# Nanobody design against MprA

The target was the response regulator MprA from Synergistota.

Target sequence: MAKILVVDDAPVVRLLLQNLLRPMEDKGVELLFADDGHEALSVIKKERPTLVFLDIMMAGKSGYDVCETVKKVWGFDDVHIVFLTSRIHPSDRERGSRAGGEGHIAKPFDPEEILAKVREFIPLD

Starting nanobody, numbered sequentially along the chain: EVQLVESGGGLVQAGGFLRLSCELRGSTFDSYTVAWFRQAPGKEREFVAGMSLVPSYAEFVKGRFTISRDNAKSTVYLQMSSLKPEDTAIYFCARRDYYSTLYAEEKFDYWGRGTQVTVSS

The predicted pose of the binder on its target:
């Protein structure tokens, strides 16, 4: 069973993404949610989701720190991480790439950008 | 140690209502999924209602039950109305760490002892 994790400290963002991704639930995909980087690491280690949408700007552990731990320290190459950001500075894009991230999607989200990443990593058809 | 304490069960006539409560003690996370399951005599345990980011209901509920959460009291409620004799069962509260959209029984790590609901004709 494929799993998608959404990590964002804003409740409205988590609800928005659950609503957008609801058709994936009907196709047997489990949706998981975390409020911060600490919870995100715990969920990723336990559930090993195929795709993670990961907010960068969180209190405590940043999205970059989470991604680096998963990809570099744990070596979970099968966990694909896409950053969610309201800021797109060239240094942020470089930092994300060094941490092992597989793209950035700007807030507020274009639904098609989210769904395109789902189709890329979770082939349901 | 996480403990779940159910209350509010009892005997009620058909068409009546009950409110079940599940108090979660010892939790270290705010992010959790809680669900109510029920088991009638001689039957398998089945999902009734759950609360993650939003409420979720088994099809047989058909709008008769409402789940809600009071985070300040660490309590989840199941408001049951239009009760039928076939609703007679032991009702269990269960918890899974993190928000999830999956309500498979085997994913729940913490279980209450259950509370009996009996609906007479």
């Amino acid at each position: 069973m494929a799993k998608i994790l959404v990590v964002d400290d804003a409740p409205v963002v988590r609800l928005l993404l659950q609503n957008l991704l609801r058709p994936m639930e009907d196709k047997g995909v489990e949706l998981l949610f975390a409020d911060d980087g600490h919870e995100a690491l715990s969920v990723i280690k336990k559930e090993r989701p195929t795709l993670v949408f990961l907010d960068i700007m969180m209190a405590g552990k940043s999205g970059y720190d989470v991604c680096e731990t998963v990809k570099k320290v744990w070596g979970f190459d099968d966990v694909h991480i896409v950053f969610l950001t309201s800021r797109i500075h060239p240094s942020d894009r470089e930092r994300g790439s060094r941490a092992g991230g597989e793209g950035h999607i700007a807030k507020p989200f274009d639904p098609e950008e989210i769904l395109a990443k789902v189709r890329e990593f979770i082939p349901l058809d | 140690e996480v403990q779940l304490v159910e209350s509010g069960g009892g005997l009620v006539q058909a068409g009546g209502f009950l409110r079940l409560s599940c108090e979660l003690r010892g939790s270290t996370f705010d992010s959790y999924t809680v669900a109510w399951f029920r088991q009638a005599p001689g039957k398998e345990r089945e999902f009734v209602a759950g609360m993650s980011l939003v409420p979720s209901y088994a099809e047989f509920v058909k709008g008769r039950f409402t789940i809600s959460r009071d985070n300040a009291k660490s309590t989840v409620y199941l408001q049951m109305s239009s009760l039928k004799p076939e609703d007679t069962a032991i009702y269990f509260c269960a918890r899974r760490d993190y928000y999830s959209t999956l309500y498979a029984e085997e994913k729940f790590d913490y279980w209450g002892r259950g509370t009996q609901v009996t609906v007479s004709s």

All structures and binding outcomes here are computational predictions, and none was measured.

## CDR2 and the CDR3 strand

Round 1 made L53M, Y99T and T101I in the starting nanobody, the first reference. L53 had packed against target R14, L15, Q18 and F33, while Y99 and T101 paired backbone to backbone with target strand residues F33 and L31. The predicted affinity trailed the reference's by a wide margin. No reliable pose emerged, so no single change could be blamed.

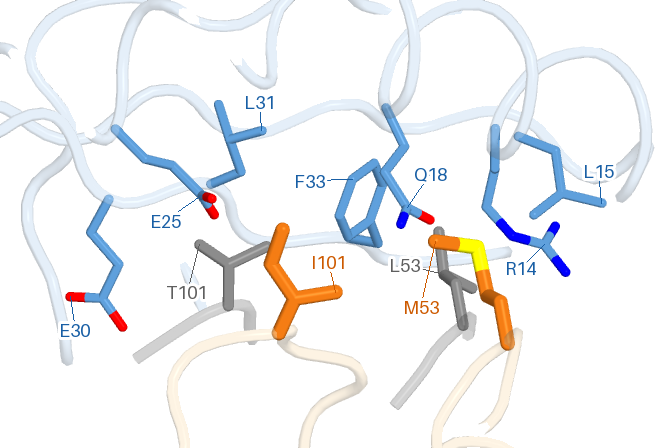
T101I and L53M near target L31 and F33, with old side chains gray, new ones orange and target residues blue. These views use one predicted model apiece and draw its polar contacts as dashes; the text follows the consensus of the predictions, so the two can differ.

Round 2 tried T101D alone. Besides its backbone pairing, T101 had packed on target E25 and L31 and made a further hydrogen bond to the L31 backbone. Under this change, predicted binding was worse. D101 hydrogen-bonded to target Q18 but lost the L31 contacts and sat near E25, whose like charge probably added to the cost.

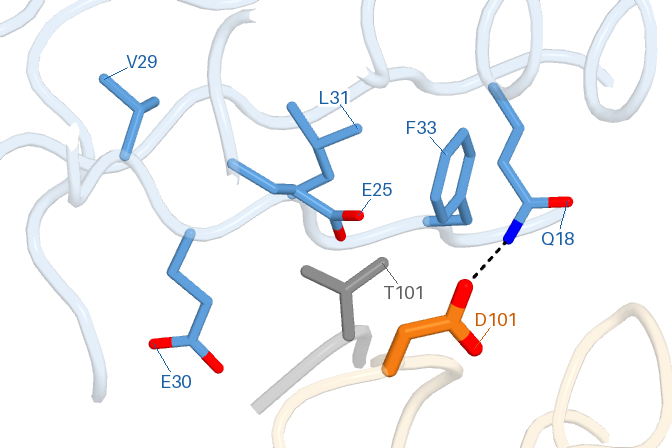
T101D near target Q18, E25 and L31.

## The acidic patch and its neighbors

Round 3 combined S31R, Y99R and K107R. S31 had hydrogen-bonded to target D35 and E39, Y99 lay against F33, and K107 formed a salt bridge with E47. Grafting these onto the reference improved its modelled grip, and the variant became the new reference. R31 bridged to target D35, D36 and E39. R99 kept both F33 contacts and reached D35 and E39, despite the nearby positive R14, while R107 added a bridge to E30. Matching these acids with positive charge probably helped, though no change was tested alone.

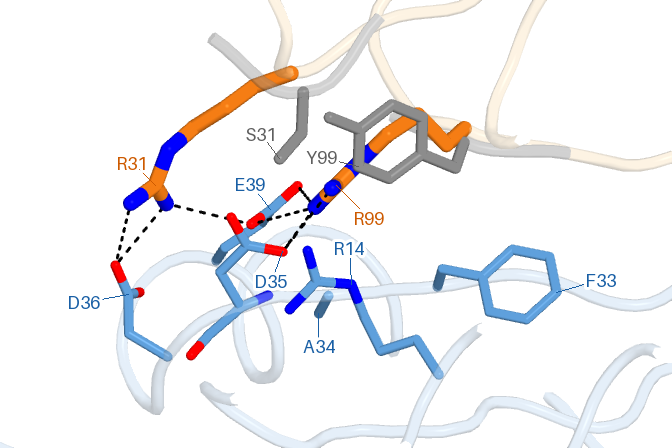
Y99R and S31R near target F33, D35, D36 and E39.

Round 4 made L53Y, S100G and T101A, altering the packing around target L15 and F33, a hydrogen bond to E30 and the contacts with L31. In this binder, the changes sharply reduced predicted binding. The model found no dependable pose. Removing two neighboring hydroxyls or crowding position 53 could have been responsible.

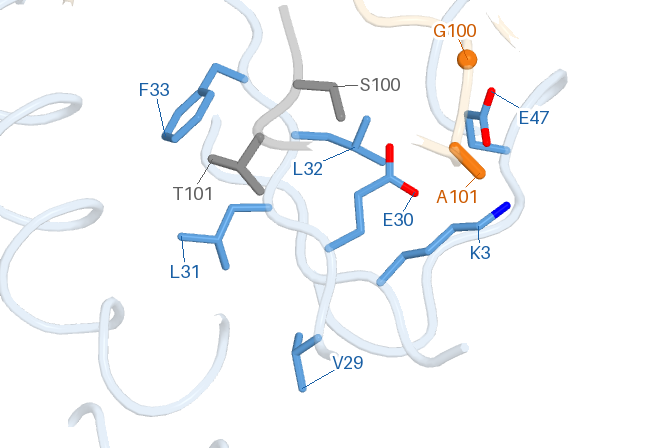
T101A and S100G laid onto the reference pose near target E30, L31 and L32.

## The charged flanks of CDR3

Round 5 introduced R99G, L102M and R107V. The arginines had bridged to target D35 and E39 and to E30 and E47, respectively, and L102 had packed on M1 and E30. The computed affinity fell far below the reference's. G99 kept only the backbone bond to target F33, M102 packed much as leucine had, and V107 made no lasting contact. The lost salt bridges were the likeliest cause.

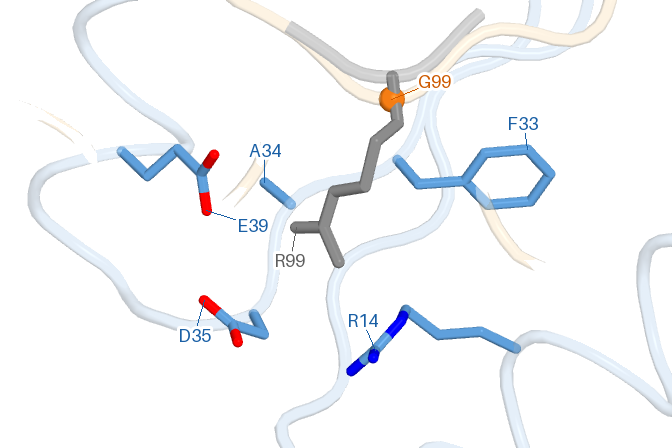
R99G near target F33, D35 and E39.

Round 6 changed the same arginines and the leucine beside target M1 and E30, using R99S, L102A and R107Y. Predicted binding was much worse. No pose was trustworthy, but removing both positive charges again may have mattered.

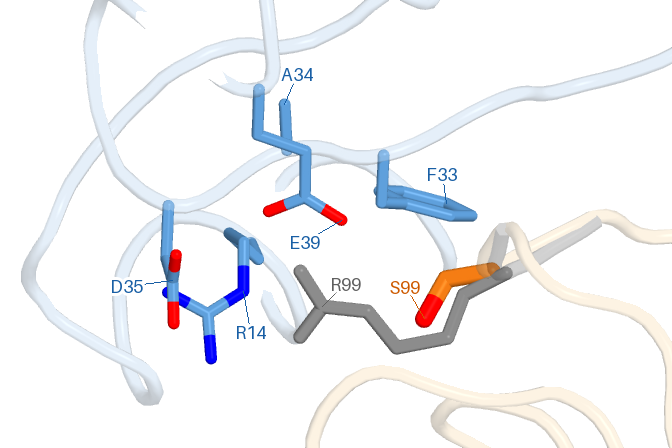
R99S near target F33, D35 and E39.

Round 7 made R96K, S100L and R107E. Both arginines had formed salt bridges with target E30 and E47, and S100 had hydrogen-bonded to E30. These changes greatly loosened the modelled grip. The pose was unresolved, though a glutamate facing those acids would be expected to repel them.

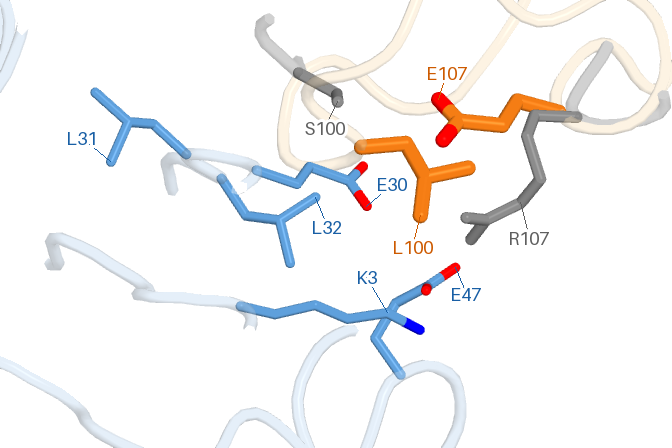
R107E and S100L laid onto the reference pose near target K3, E30 and E47.

## The helix at Q18 and the adjoining strand

Round 8 combined S52A, V54I and L102N. S52 had no stable target contact, V54 only grazed target L15 and Q18, and L102 rested on M1 and E30. The changes boosted predicted binding and were carried into the reference. I54 packed on target L15 and Q18, with a backbone hydrogen bond to Q18, N102 hydrogen-bonded to E30, and A52 stayed out of contact. Fuller helix packing and a polar partner for E30 plausibly outweighed the loss of two salt bridges, binder R107 to target E30 and binder D109 to target K46.

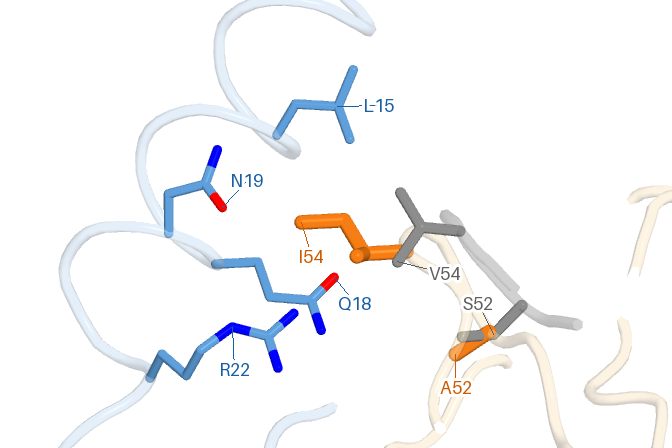
V54I and S52A near target L15 and Q18.

Round 9 tried I54R, R99I and S100N. I54 had packed on the target helix, R99 on F33 beside its acidic partners, and S100 had touched E30 and L32. The expected affinity trailed the reference's badly. Without a credible pose, the effects of the three changes could not be told apart.

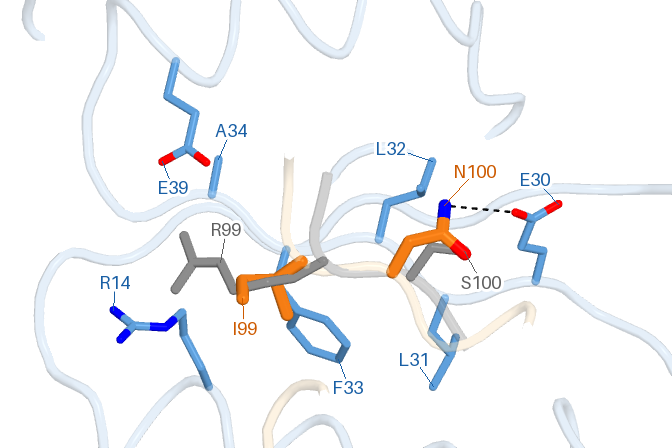
R99I and S100N near target E30, L32, F33 and E39.

Round 10 tested T101H alone, at the threonine bound to target L31 and packed on E25. Binding was predicted to be worse. H101 packed on and hydrogen-bonded to target Q18, but the L31 contacts disappeared, as did the bond from binder I54 to Q18. Since neutral histidine gave the same pattern as aspartate, losing the strand pairing seemed a better explanation than charge alone.

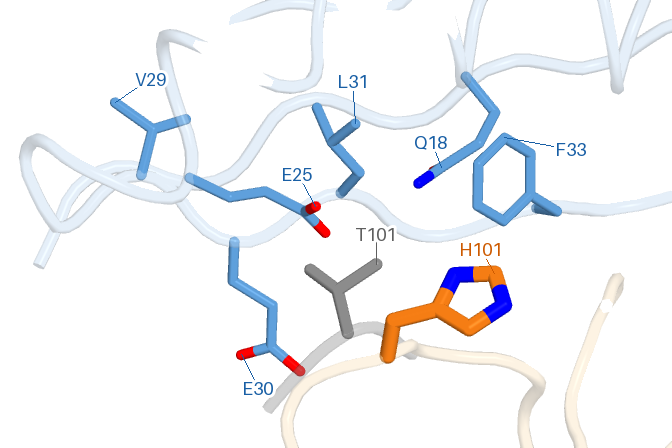
T101H near target Q18, E25 and L31.

## CDR1 and its partner loops

Round 11 made R31F, I54T and T101H, replacing the residues that engaged target D35, D36 and E39, the L15 and Q18 surface, and L31. The modelled grip loosened greatly. F31 packed on target D35 and E39 without salt bridges, T54 scarcely reached L15, and H101 packed on Q18. The drop exceeded that from T101H alone, suggesting an added cost at position 31, 54 or both.

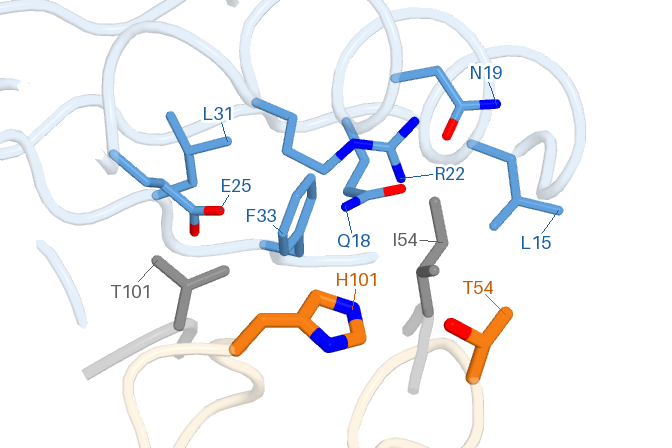
T101H and I54T near target L15, Q18 and L31.

Round 12 combined F29S, R31F and I54V. F29 had made no steady target contact since round 3, whereas R31 held the acidic patch and I54 the helix. The changes reduced predicted binding. S29 stayed out of contact, F31 packed on target A34, E39 and V43, and V54 merely brushed the helix. Binder R99 also lost its bridge to target E39. Nonpolar packing apparently could not make up for the missing charge pairs and weaker helix contact.

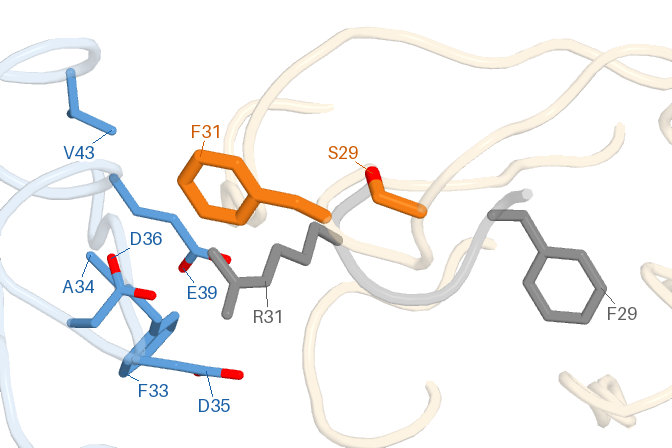
R31F and F29S near target A34, D35, E39 and V43.

Round 13 tried F29L alone, at the same phenylalanine that lacked a stable target partner. The predicted affinity exceeded the reference's, and the change was kept. L29 made no steady contact either, so the interface contacts did not explain the gain.

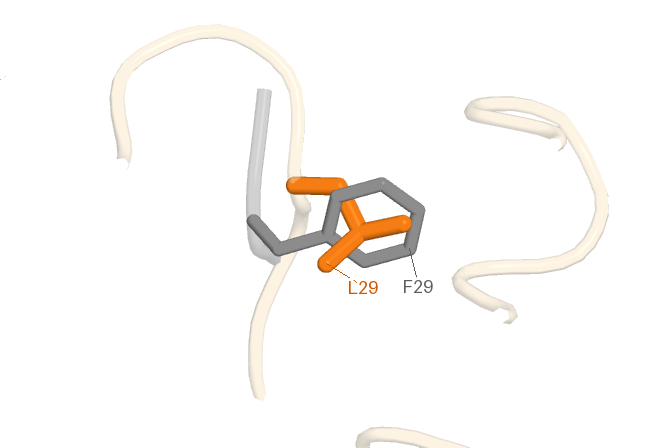
F29L, with no target residue close enough to be drawn.

## Around target F33

Round 14 made R99W, T101M and R107Y. The old residues had engaged target F33, D35 and E39, the strand at L31, and E47, respectively. Computed binding was far worse, with no convincing pose. The variant lacked two arginines and the threonine, and larger uncharged side chains were presumably poor substitutes.

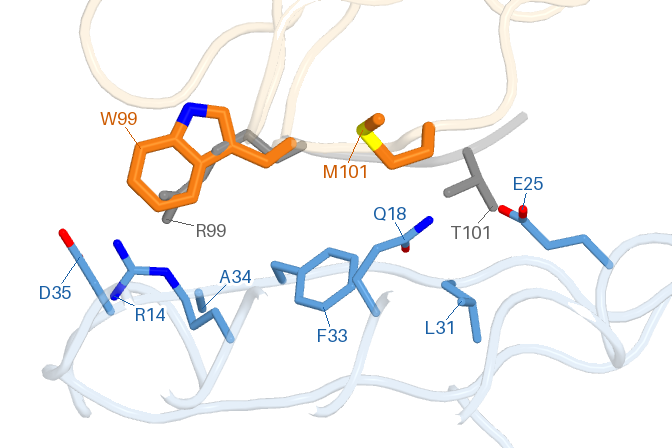
R99W and T101M near target L31, F33 and D35.

Round 15 tested L53A alone, at the leucine packed among target R14, L15, Q18 and F33. It loosened the predicted grip. A53 still touched all four and added a backbone hydrogen bond to Q18, while binder A52 met target F33. The contacts alone did not account for the loss, but alanine probably filled the site less completely.

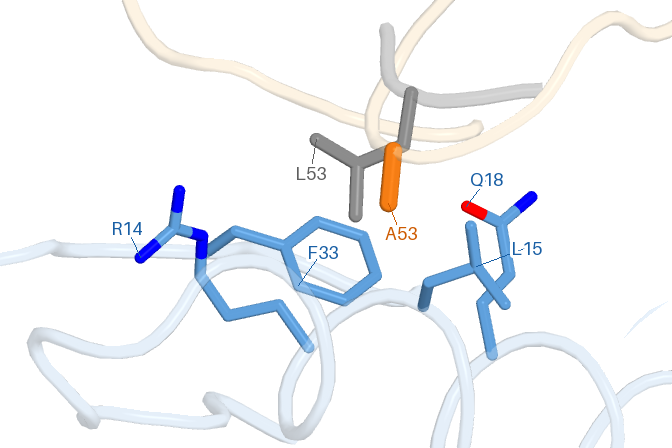
L53A near target R14, L15, Q18 and F33.

Round 16 combined R31H, L53H and R107D, changing the partners of the target's acidic patch, the site between its helix and F33, and E47. Together they strongly reduced expected binding. H31 held only target E39, H53 contacted R14 and F33 but left L15 and Q18, and D107 had no steady contact. Lost salt bridges and poorer packing probably both contributed.

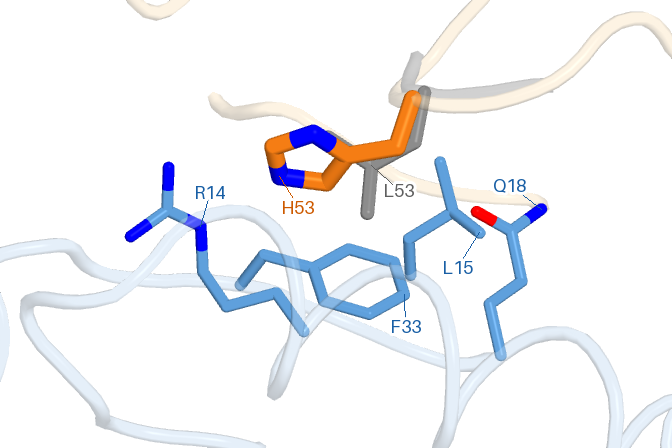
L53H near target R14, L15, Q18 and F33.

## What the predictions favor

The best design came from round 13 and carried F29L, S31R, S52A, V54I, Y99R, L102N and K107R. It was predicted to bind far better than the start, with a confidently modelled interface.

Final sequence: EVQLVESGGGLVQAGGFLRLSCELRGSTLDRYTVAWFRQAPGKEREFVAGMALIPSYAEFVKGRFTISRDNAKSTVYLQMSSLKPEDTAIYFCARRDYRSTNYAEERFDYWGRGTQVTVSS

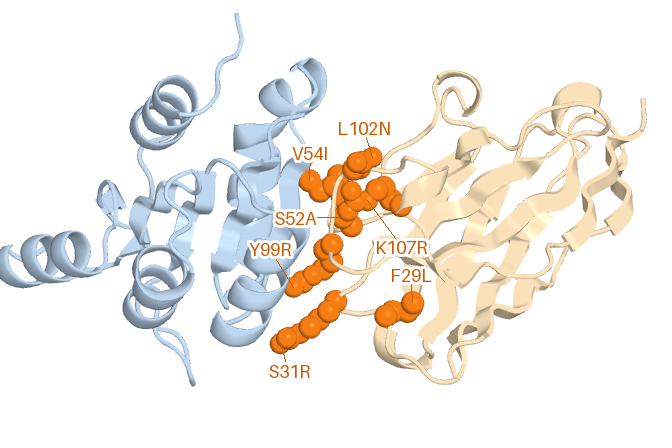
The final complex, with the target pale blue, the binder pale orange and side chains that differ from the start as orange spheres.

The predictions favored positive charge facing the target's acids: arginines at binder positions 31 and 99 for the patch around D35 and E39, and at 96 and 107 for the E30 and E47 region. These positions were only changed in groups, so their individual worth remained uncertain.

Along the target strand, the models favored backbone pairing from binder 99 to F33 and from 101 to L31, with threonine at 101 and small polar side chains at 100 and 102 for E30. Binder Y98, never varied, packed on the target helix from S42 to E47. Leucine at 53 and isoleucine at 54 suited the target's L15 and Q18 surface, and leucine was preferred to phenylalanine at 29 for reasons that stayed unclear.

The predictions argued against removing the arginines, placing acids at 101 or 107, shrinking L53, or trading the strand pairing at 101 for a contact with target Q18.